Q: Which surface does this antibody Fv cover on its target, large ribosomal subunit protein eL31 from the TACK group?

Target sequence: MKDKGKEKSREVELTIPLKIARRKKPSWKRSEKAVKFLREFVMKNFKGYEVKIAPEVSNYIWSRGNENPPRKIKVTVIPDEEDKTALVKLPESD

Starting Fv: VH: EVQLQQSGAELVRPGALVKLSCKASGFSITFRHMHWVKQRPEQGLEWIGWIRPFDGYTIYDPRFRGKASITADTSSNTAYLQLSSLTSEDAAVYYCATPAEEGQDGMAYWGQGTTLTVSA VL: DIQMTQSPSSLFASLGGKVTITCKASQDVSYWLAWFQHKPGKGPRLLIHYVDYLAPGIPSRFSGSGSGRDYSFSISNLEPEDIATYYCLQDYDTPTFGGGTKLEIK

Folding the sequences together gives this model.
């Protein structure tokens, strides 16, 4: 049975400060730690949901190698209340 | 400008129930955790819990389960703290707080506090 | 539950001086450590979050450091307005405050 109140927009746009994950880390682990930080950041706002990061997000963070993650990343988070999952993807461009 | 405006001081009797409010202006509470914090002079700050208004999900410190109930009304942009079965231990100043932006951690913006007095 | 042990419980310091307050967590809290100032009659004020990032509008004489379980907070060039109680907070899991440090300035 579909719930009537769930047709509304549920997408949440977040800007995540990945630069925080750069400090106190070996330089060659920066992109790896940036992805871990992103997951933790989303998990705190969507507690009770399983966070699923779309491959495009990880690819973007790694796009300049393991030492040069972007300082921040804008993502769209789409929660699914039935499955209790939160999909993290890059914003649709336009 | 971001503001959290809390309801006024309350004087209540032991065993009663009270509902405190925290109205936000300058932002929507829908996608921000709304926190409640208790402050007694000799006990410092105690985190009570938060609510995620878009789906009503709540988390409480175990010490406040059965005592506190946090709700939110997105149409009025207001969070609420209900305290039941009041005792002298519940006499305190209660604060609401929220992160600076959606998805950020911490309690960057705070209400002015509501003093709750419990007397026979 | 993650316990935060804050030291000292009270401090006396001189104007223009420097103080350091510490918090020890019962487990690793990663980046999720903040510091607050609380004055009577007002709501608490966020000073530092993510261990060592100043909140907007907070002067650089406030600083934070630490990792794992051990965290420090310092105020340099103490001013009369710094008379307050200071709290650490971990937000790695269910948030918990330290016991607080009451700062007096003479």
């Amino acid at each position: 049975m579909k719930d009537k109140g769930k047709e509304k927009s549920r997408e949440v746009e977040l800007t995540i400060p990945l630069k925080i994950a750069r400090r106190k880390k070996p330089s060659w682990k920066r992109s790896e730690k940036a992805v871990k930080f992103l997951r933790e950041f989303v998990m705190k706002n969507f507690k009770g949901y399983e966070v699923k990061i779309a491959p495009e997000v990880s690819n973007y963070i790694w796009s300049r190698g393991n030492e040069n993650p972007p300082r921040k990343i804008k993502v769209t988070v789409i929660p699914d209340e039935e499955d209790k999952t939160a999909l993290v993807k890059l914003p649709e461009s336009d | 400008e971001v503001q959290l405006q809390q309801s006024g001081a309350e004087l209540v009797r032991p065993g009663a129930l009270v509902k405190l409010s925290c109205k936000a202006s300058g932002f929507s509470i829908t996608f921000r955790h709304m926190h409640w914090v208790k402050q007694r002079p000799e006990q410092g700050l105690e985190w009570i819990g938060w609510i995620r208004p878009f789906d009503g999900y709540t988390i409480y410190d175990p010490r406040f389960r059965g005592k506190a109930s946090i709700t939110a009304d997105t149409s009025s942009n207001t969070a609420y703290l209900q305290l039941s079965s009041l005792t002298s231990e519940d006499a305190a100043v209660y604060y609401c707080a929220t992160p600076a932006e959606e998805g950020q951690d911490g309690m960057a913006y705070w209400g002015q506090g509501t003093t709750l007095t419990v007397s026979a | 539950d993650i316990q935060m042990t804050q030291s000292p419980s009270s401090l006396f310091a001189s104007l223009g001086g420097k103080v350091t307050i510490t918090c020890k967590a019962s487990q690793d809290v990663s980046y999720w450590l903040a510091w607050f100032q609380h004055k009577p009659g007002k709501g608490p004020r966020l000073l530092i979050h993510y261990v060592d990032y100043l909140a907007p509008g907070i002067p650089s004489r406030f600083s934070g450091s630490g990792s794992g379980r051990d965290y420090s907070f310092s105020i340099s060039n103490l001013e009369p307005e710094d008379i307050a109680t200071y709290y650490c907070l971990q937000d790695y899991d269910t948030p918990t405050f330290g016991g607080g440090t009451k700062l007096e300035i003479k």

A: It spans helices, strands and loops, where hydrophobic Val12, Ile20, Phe37 and Phe46 mix with basic Arg23, Lys44 and Lys47. All structures and binding outcomes here come from computation, and none is a measurement. Binder residues are marked HC (heavy chain) or LC (light chain), unmarked ones are the target's, and numbering is sequential along each chain.

Q: LC Tyr53 rests against Lys19, Ile20 and Arg23. What does LC Tyr53→Trp do?

A: The mutant ranks about level with the start, which stays in place. The larger ring reaches Pro17 but leaves Arg23, apparently an even trade.

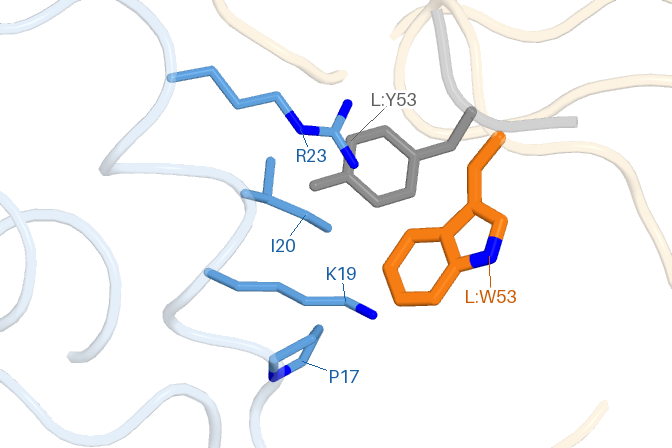
LC Tyr53→Trp beside Pro17, Lys19, Ile20 and Arg23, with the old side chain gray, the new one orange and target residues blue. Only one of the repeated predictions is pictured each time, with dashes for its possible hydrogen bonds; the text follows the consensus of the predictions, so the two can differ.

Q: HC Phe54 touches Phe46 and Pro79, while HC Asp55 hydrogen-bonds to Tyr49 near the like-charged Glu81. What about HC Phe54→Tyr with HC Asp55→Tyr?

A: Predicted affinity falls sharply, and no reliable binding arrangement emerges. The added bulk may crowd this loop, but neither mutation can be singled out.

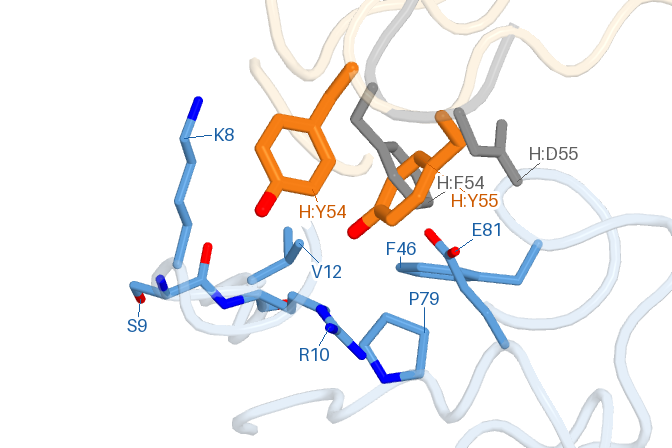
HC Phe54→Tyr and HC Asp55→Tyr, overlaid on the earlier pose near Phe46, Pro79 and Glu81.

Q: HC His33 hydrogen-bonds to Asn45 and lies against it. Suppose HC His33→Trp accompanies HC Phe54→Tyr?

A: This ranks far lower, with an uncertain placement. Tryptophan may be too large beside Asn45, though HC Phe54→Tyr, shared with the previous mutant, is also suspect.

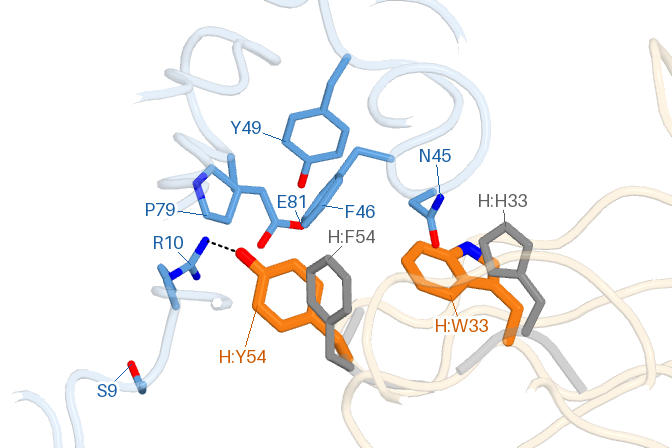
HC His33→Trp and HC Phe54→Tyr near Asn45, Phe46 and Pro79.

Q: HC Arg52 hydrogen-bonds to the Lys47 backbone and touches Tyr49. How does HC Arg52→Gln fare?

A: It ranks higher and becomes the best design so far. Glutamine keeps the hydrogen bond and settles against Phe46 and Lys47. Removing a positive charge beside a lysine probably helps, even though LC Asp93 loses its salt bridge to Lys47 and HC Phe54 leaves Pro79.

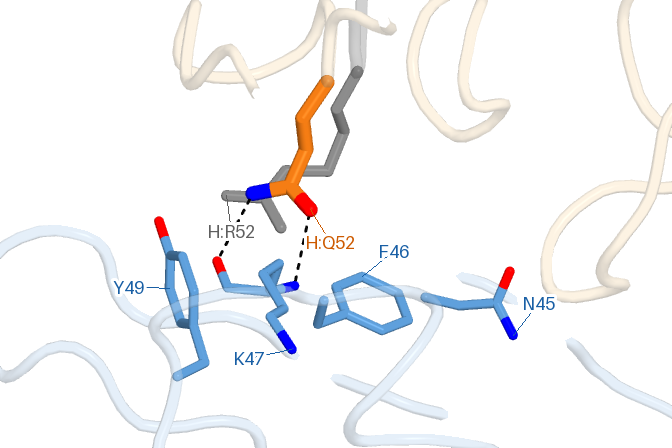
HC Arg52→Gln beside Phe46, Lys47 and Tyr49.

Q: In that design LC Tyr53 meets Pro17, Lys19, Ile20 and Arg23. What about LC Tyr53→Val?

A: It is predicted to be harmless, without improving on the best design so far. Valine only grazes Ile20, suggesting that the ring's contacts contribute little.

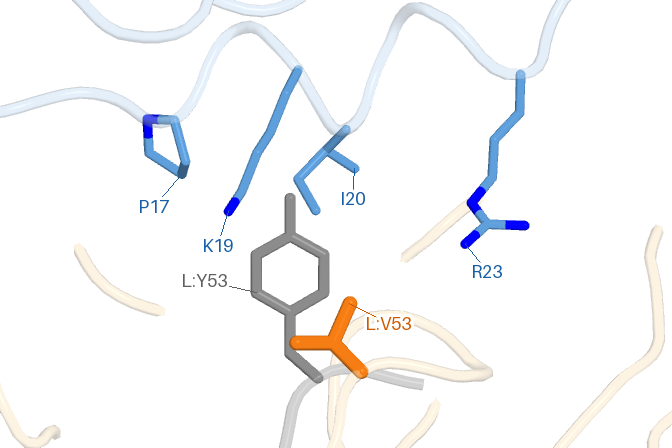
LC Tyr53→Val beside Pro17, Lys19, Ile20 and Arg23.

Q: LC Tyr31 lies on Ile20 and Phe37. What if LC Tyr31→Leu is paired with LC Tyr53→His?

A: The predicted effect is strongly negative, leaving no dependable pose. Since LC position 53 accepts both tryptophan and valine, losing the ring against Phe37 is the likelier cause, but neither mutation is tried alone.

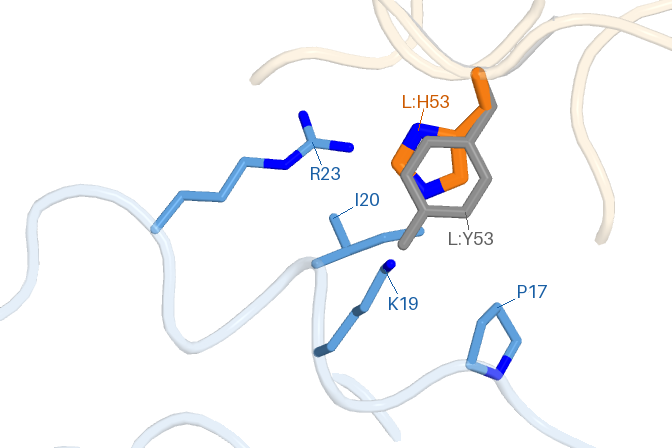
LC Tyr53→His, overlaid on the earlier pose near Pro17, Lys19, Ile20 and Arg23.

Q: HC Phe31 contacts Arg10, Val12, Phe46 and Pro79 in the best design so far. What follows from HC Phe31→Leu?

A: Predicted affinity falls. Leucine retains only Val12, so it seems too small to span this largely hydrophobic patch.

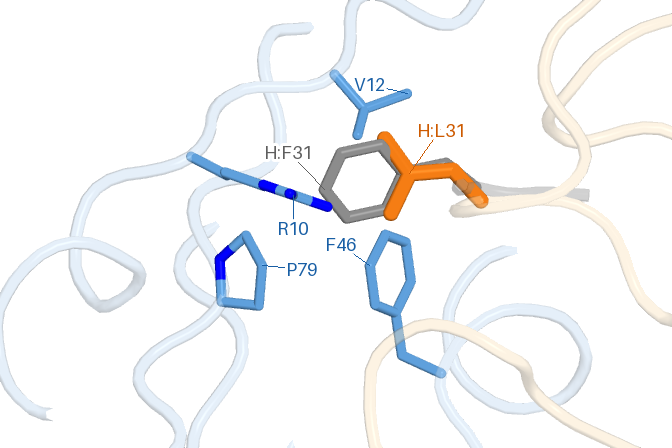
HC Phe31→Leu beside Arg10, Val12, Phe46 and Pro79.

Q: And HC Phe31→Tyr, at the same patch?

A: The ranking holds steady, so phenylalanine stays. Tyrosine preserves the same contacts, which suggests that the ring matters and the hydroxyl adds little.

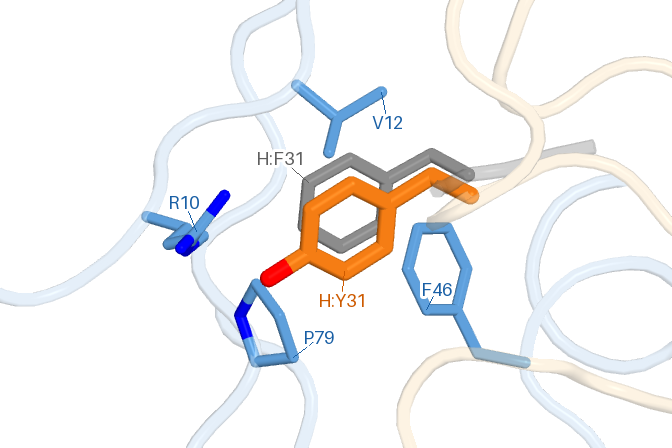
HC Phe31→Tyr beside Arg10, Val12, Phe46 and Pro79.

Q: HC His33 now simply rests on Asn45. What does HC His33→Gln do?

A: It is predicted to be harmful. Glutamine leaves Asn45 and hydrogen-bonds to the Lys44 backbone, while HC Gln104 gains contact with Phe41. These gains apparently cannot replace the fit of a compact ring against Asn45.

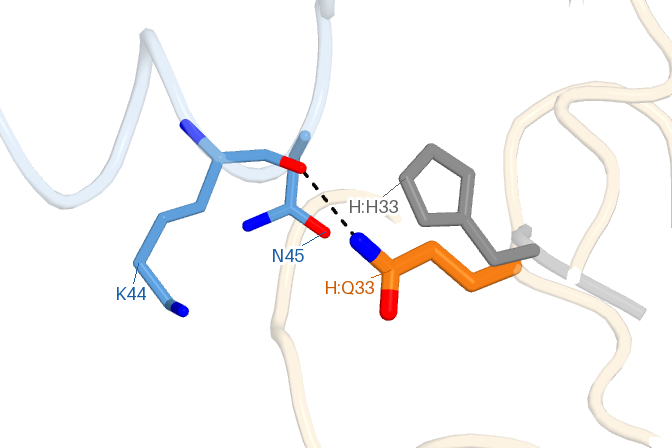
HC His33→Gln beside Lys44 and Asn45.

Q: HC Trp50 lies along Lys47. How does HC Trp50→Phe fare with HC Phe31→Leu?

A: The pair ranks lower. The new phenylalanine still touches Lys47, but leucine misses Phe46 and Pro79. Elsewhere HC Asp55 gains a salt bridge to Lys84, and LC Tyr31 loses Phe37. The leucine, unfavorable alone, could account for the drop.

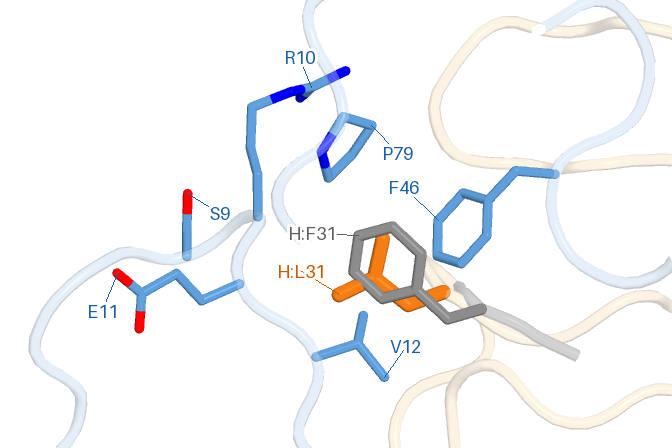
HC Phe31→Leu near Arg10, Val12, Phe46 and Pro79.

Q: LC Asp91 makes a salt bridge and a backbone hydrogen bond with Lys44. What about LC Asp91→Lys with HC Phe31→Tyr?

A: The predicted effect is neutral, and neither is carried forward. The salt bridge disappears, but the backbone bond survives and LC Tyr92 adds another to Lys44. Tyrosine at HC position 31 still covers Val12, Phe46 and Pro79. As that mutation is neutral alone, the salt bridge looks dispensable.

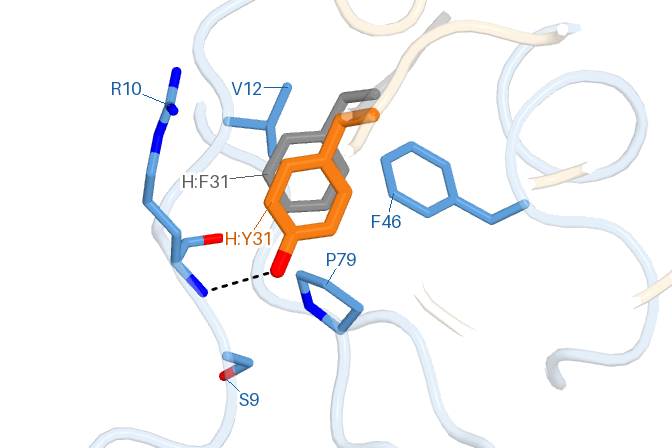
HC Phe31→Tyr near Arg10, Val12, Phe46 and Pro79.

Q: HC Gln52 sits against Phe46 and Lys47, bonding to the latter's backbone. What does HC Gln52→Tyr give?

A: Predicted affinity falls steeply, and the binder has no convincing placement. A rigid ring probably cannot reach that backbone as flexible arginine and glutamine do.

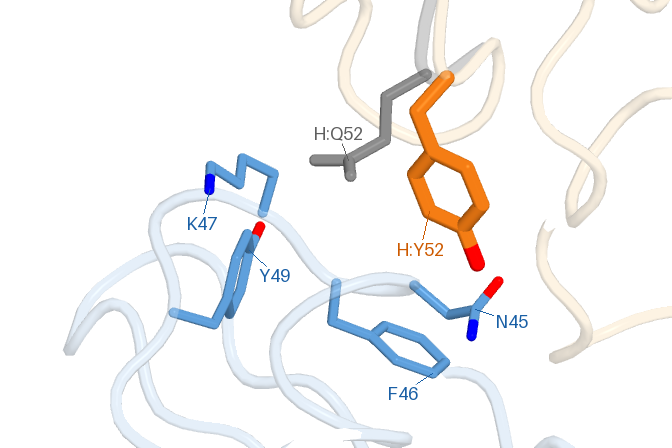
HC Gln52→Tyr, overlaid on the earlier pose near Asn45, Phe46, Lys47 and Tyr49.

Q: HC Glu101 has no persistent target contact, and HC Gln104 only brushes Phe41 and Asn45. What about HC Glu101→Thr with HC Gln104→Phe?

A: Together they are predicted to be helpful, making a new best design so far. The phenylalanine meets Phe41, LC Tyr50 gains Phe37, and the threonine has no lasting contact. Better aromatic packing is a plausible reason, though the credit cannot be divided.

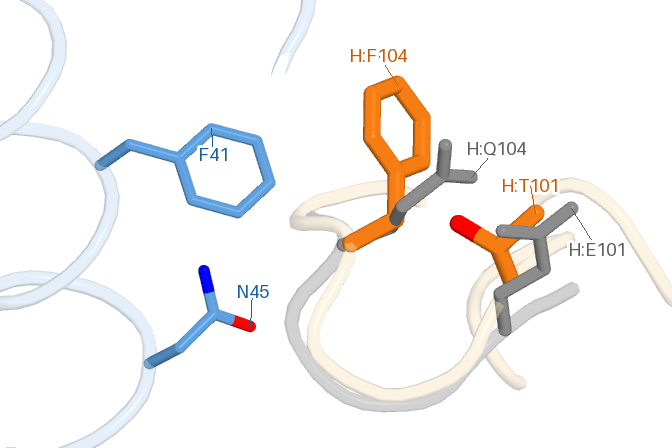
HC Glu101→Thr and HC Gln104→Phe near Phe41 and Asn45.

Q: LC Leu33 makes no regular contact with the target. What does LC Leu33→Phe do?

A: It ranks higher and is carried forward. Phenylalanine also stays off the target, while HC Asp55 regains its hydrogen bond to Tyr49. The contacts do not clearly explain the gain; an indirect effect on loop shape is possible.

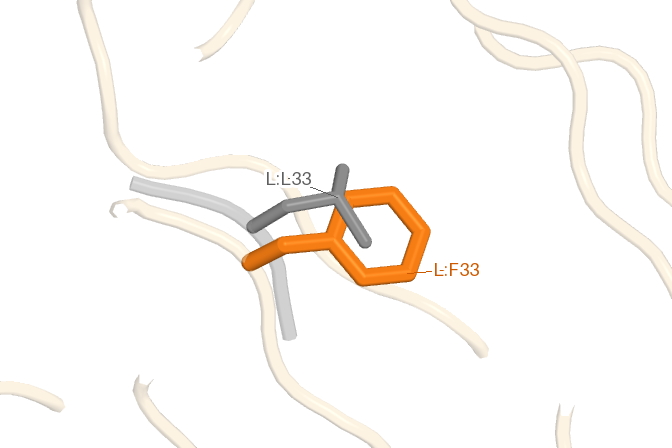
Close-up of LC Leu33→Phe, with no target residue near enough to draw.

Q: HC Asp55 bonds to Tyr49, and LC Asp52 forms a salt bridge with Arg23. What about HC Asp55→Glu with LC Asp52→Arg?

A: This mutant ranks far lower, without a trustworthy pose, and is dropped. Arginine facing Arg23 would replace attraction with repulsion, though the longer glutamate might also disturb the Tyr49 bond.

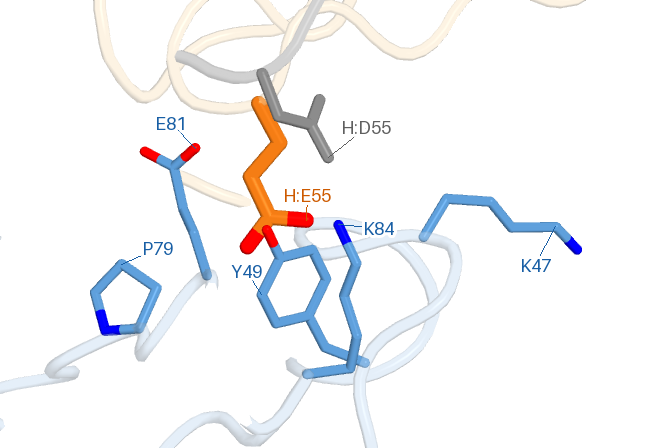
HC Asp55→Glu, overlaid on the earlier pose near Lys47, Tyr49, Glu81 and Lys84.

Q: Which design is best overall?

A: The one carrying HC Arg52→Gln, HC Glu101→Thr, HC Gln104→Phe and LC Leu33→Phe. It ranks far higher than the start, with a confidently predicted interface.

Final Fv: VH: EVQLQQSGAELVRPGALVKLSCKASGFSITFRHMHWVKQRPEQGLEWIGWIQPFDGYTIYDPRFRGKASITADTSSNTAYLQLSSLTSEDAAVYYCATPATEGFDGMAYWGQGTTLTVSA VL: DIQMTQSPSSLFASLGGKVTITCKASQDVSYWFAWFQHKPGKGPRLLIHYVDYLAPGIPSRFSGSGSGRDYSFSISNLEPEDIATYYCLQDYDTPTFGGGTKLEIK

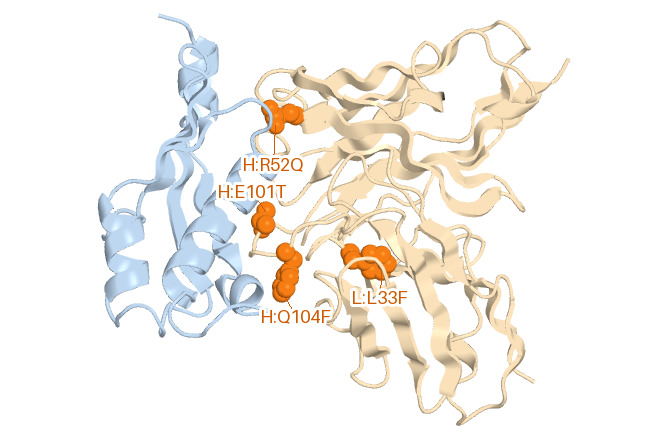
The whole final complex, with the target pale blue, the binder pale orange and side chains that differ from the start as orange spheres.

Q: What does this target want from a binder?

A: The predictions favor an aromatic ring at HC position 31 over Val12, Phe46 and Pro79, histidine at HC 33 against Asn45, and neutral, flexible glutamine at HC 52 bonding to the Lys47 backbone. The best design also keeps HC Phe54 on Phe46, HC Asp55 bonded to Tyr49, LC Asp52 opposite Arg23, and the rings of LC Tyr31, LC Trp32 and LC Tyr50 around Phe37, though none is tested alone. HC Thr101 with HC Phe104, and LC Phe33, are favored despite lacking steady target contacts in the final model. LC positions 53 and 91 appear tolerant.

The predictions argue against leucine at HC 31, glutamine at HC 33 and tyrosine at HC 52. Less certainly, since the evidence comes from paired mutations, they discourage extra bulk at HC 33, 54 and 55, losing the ring at LC 31, and a positive charge facing Arg23.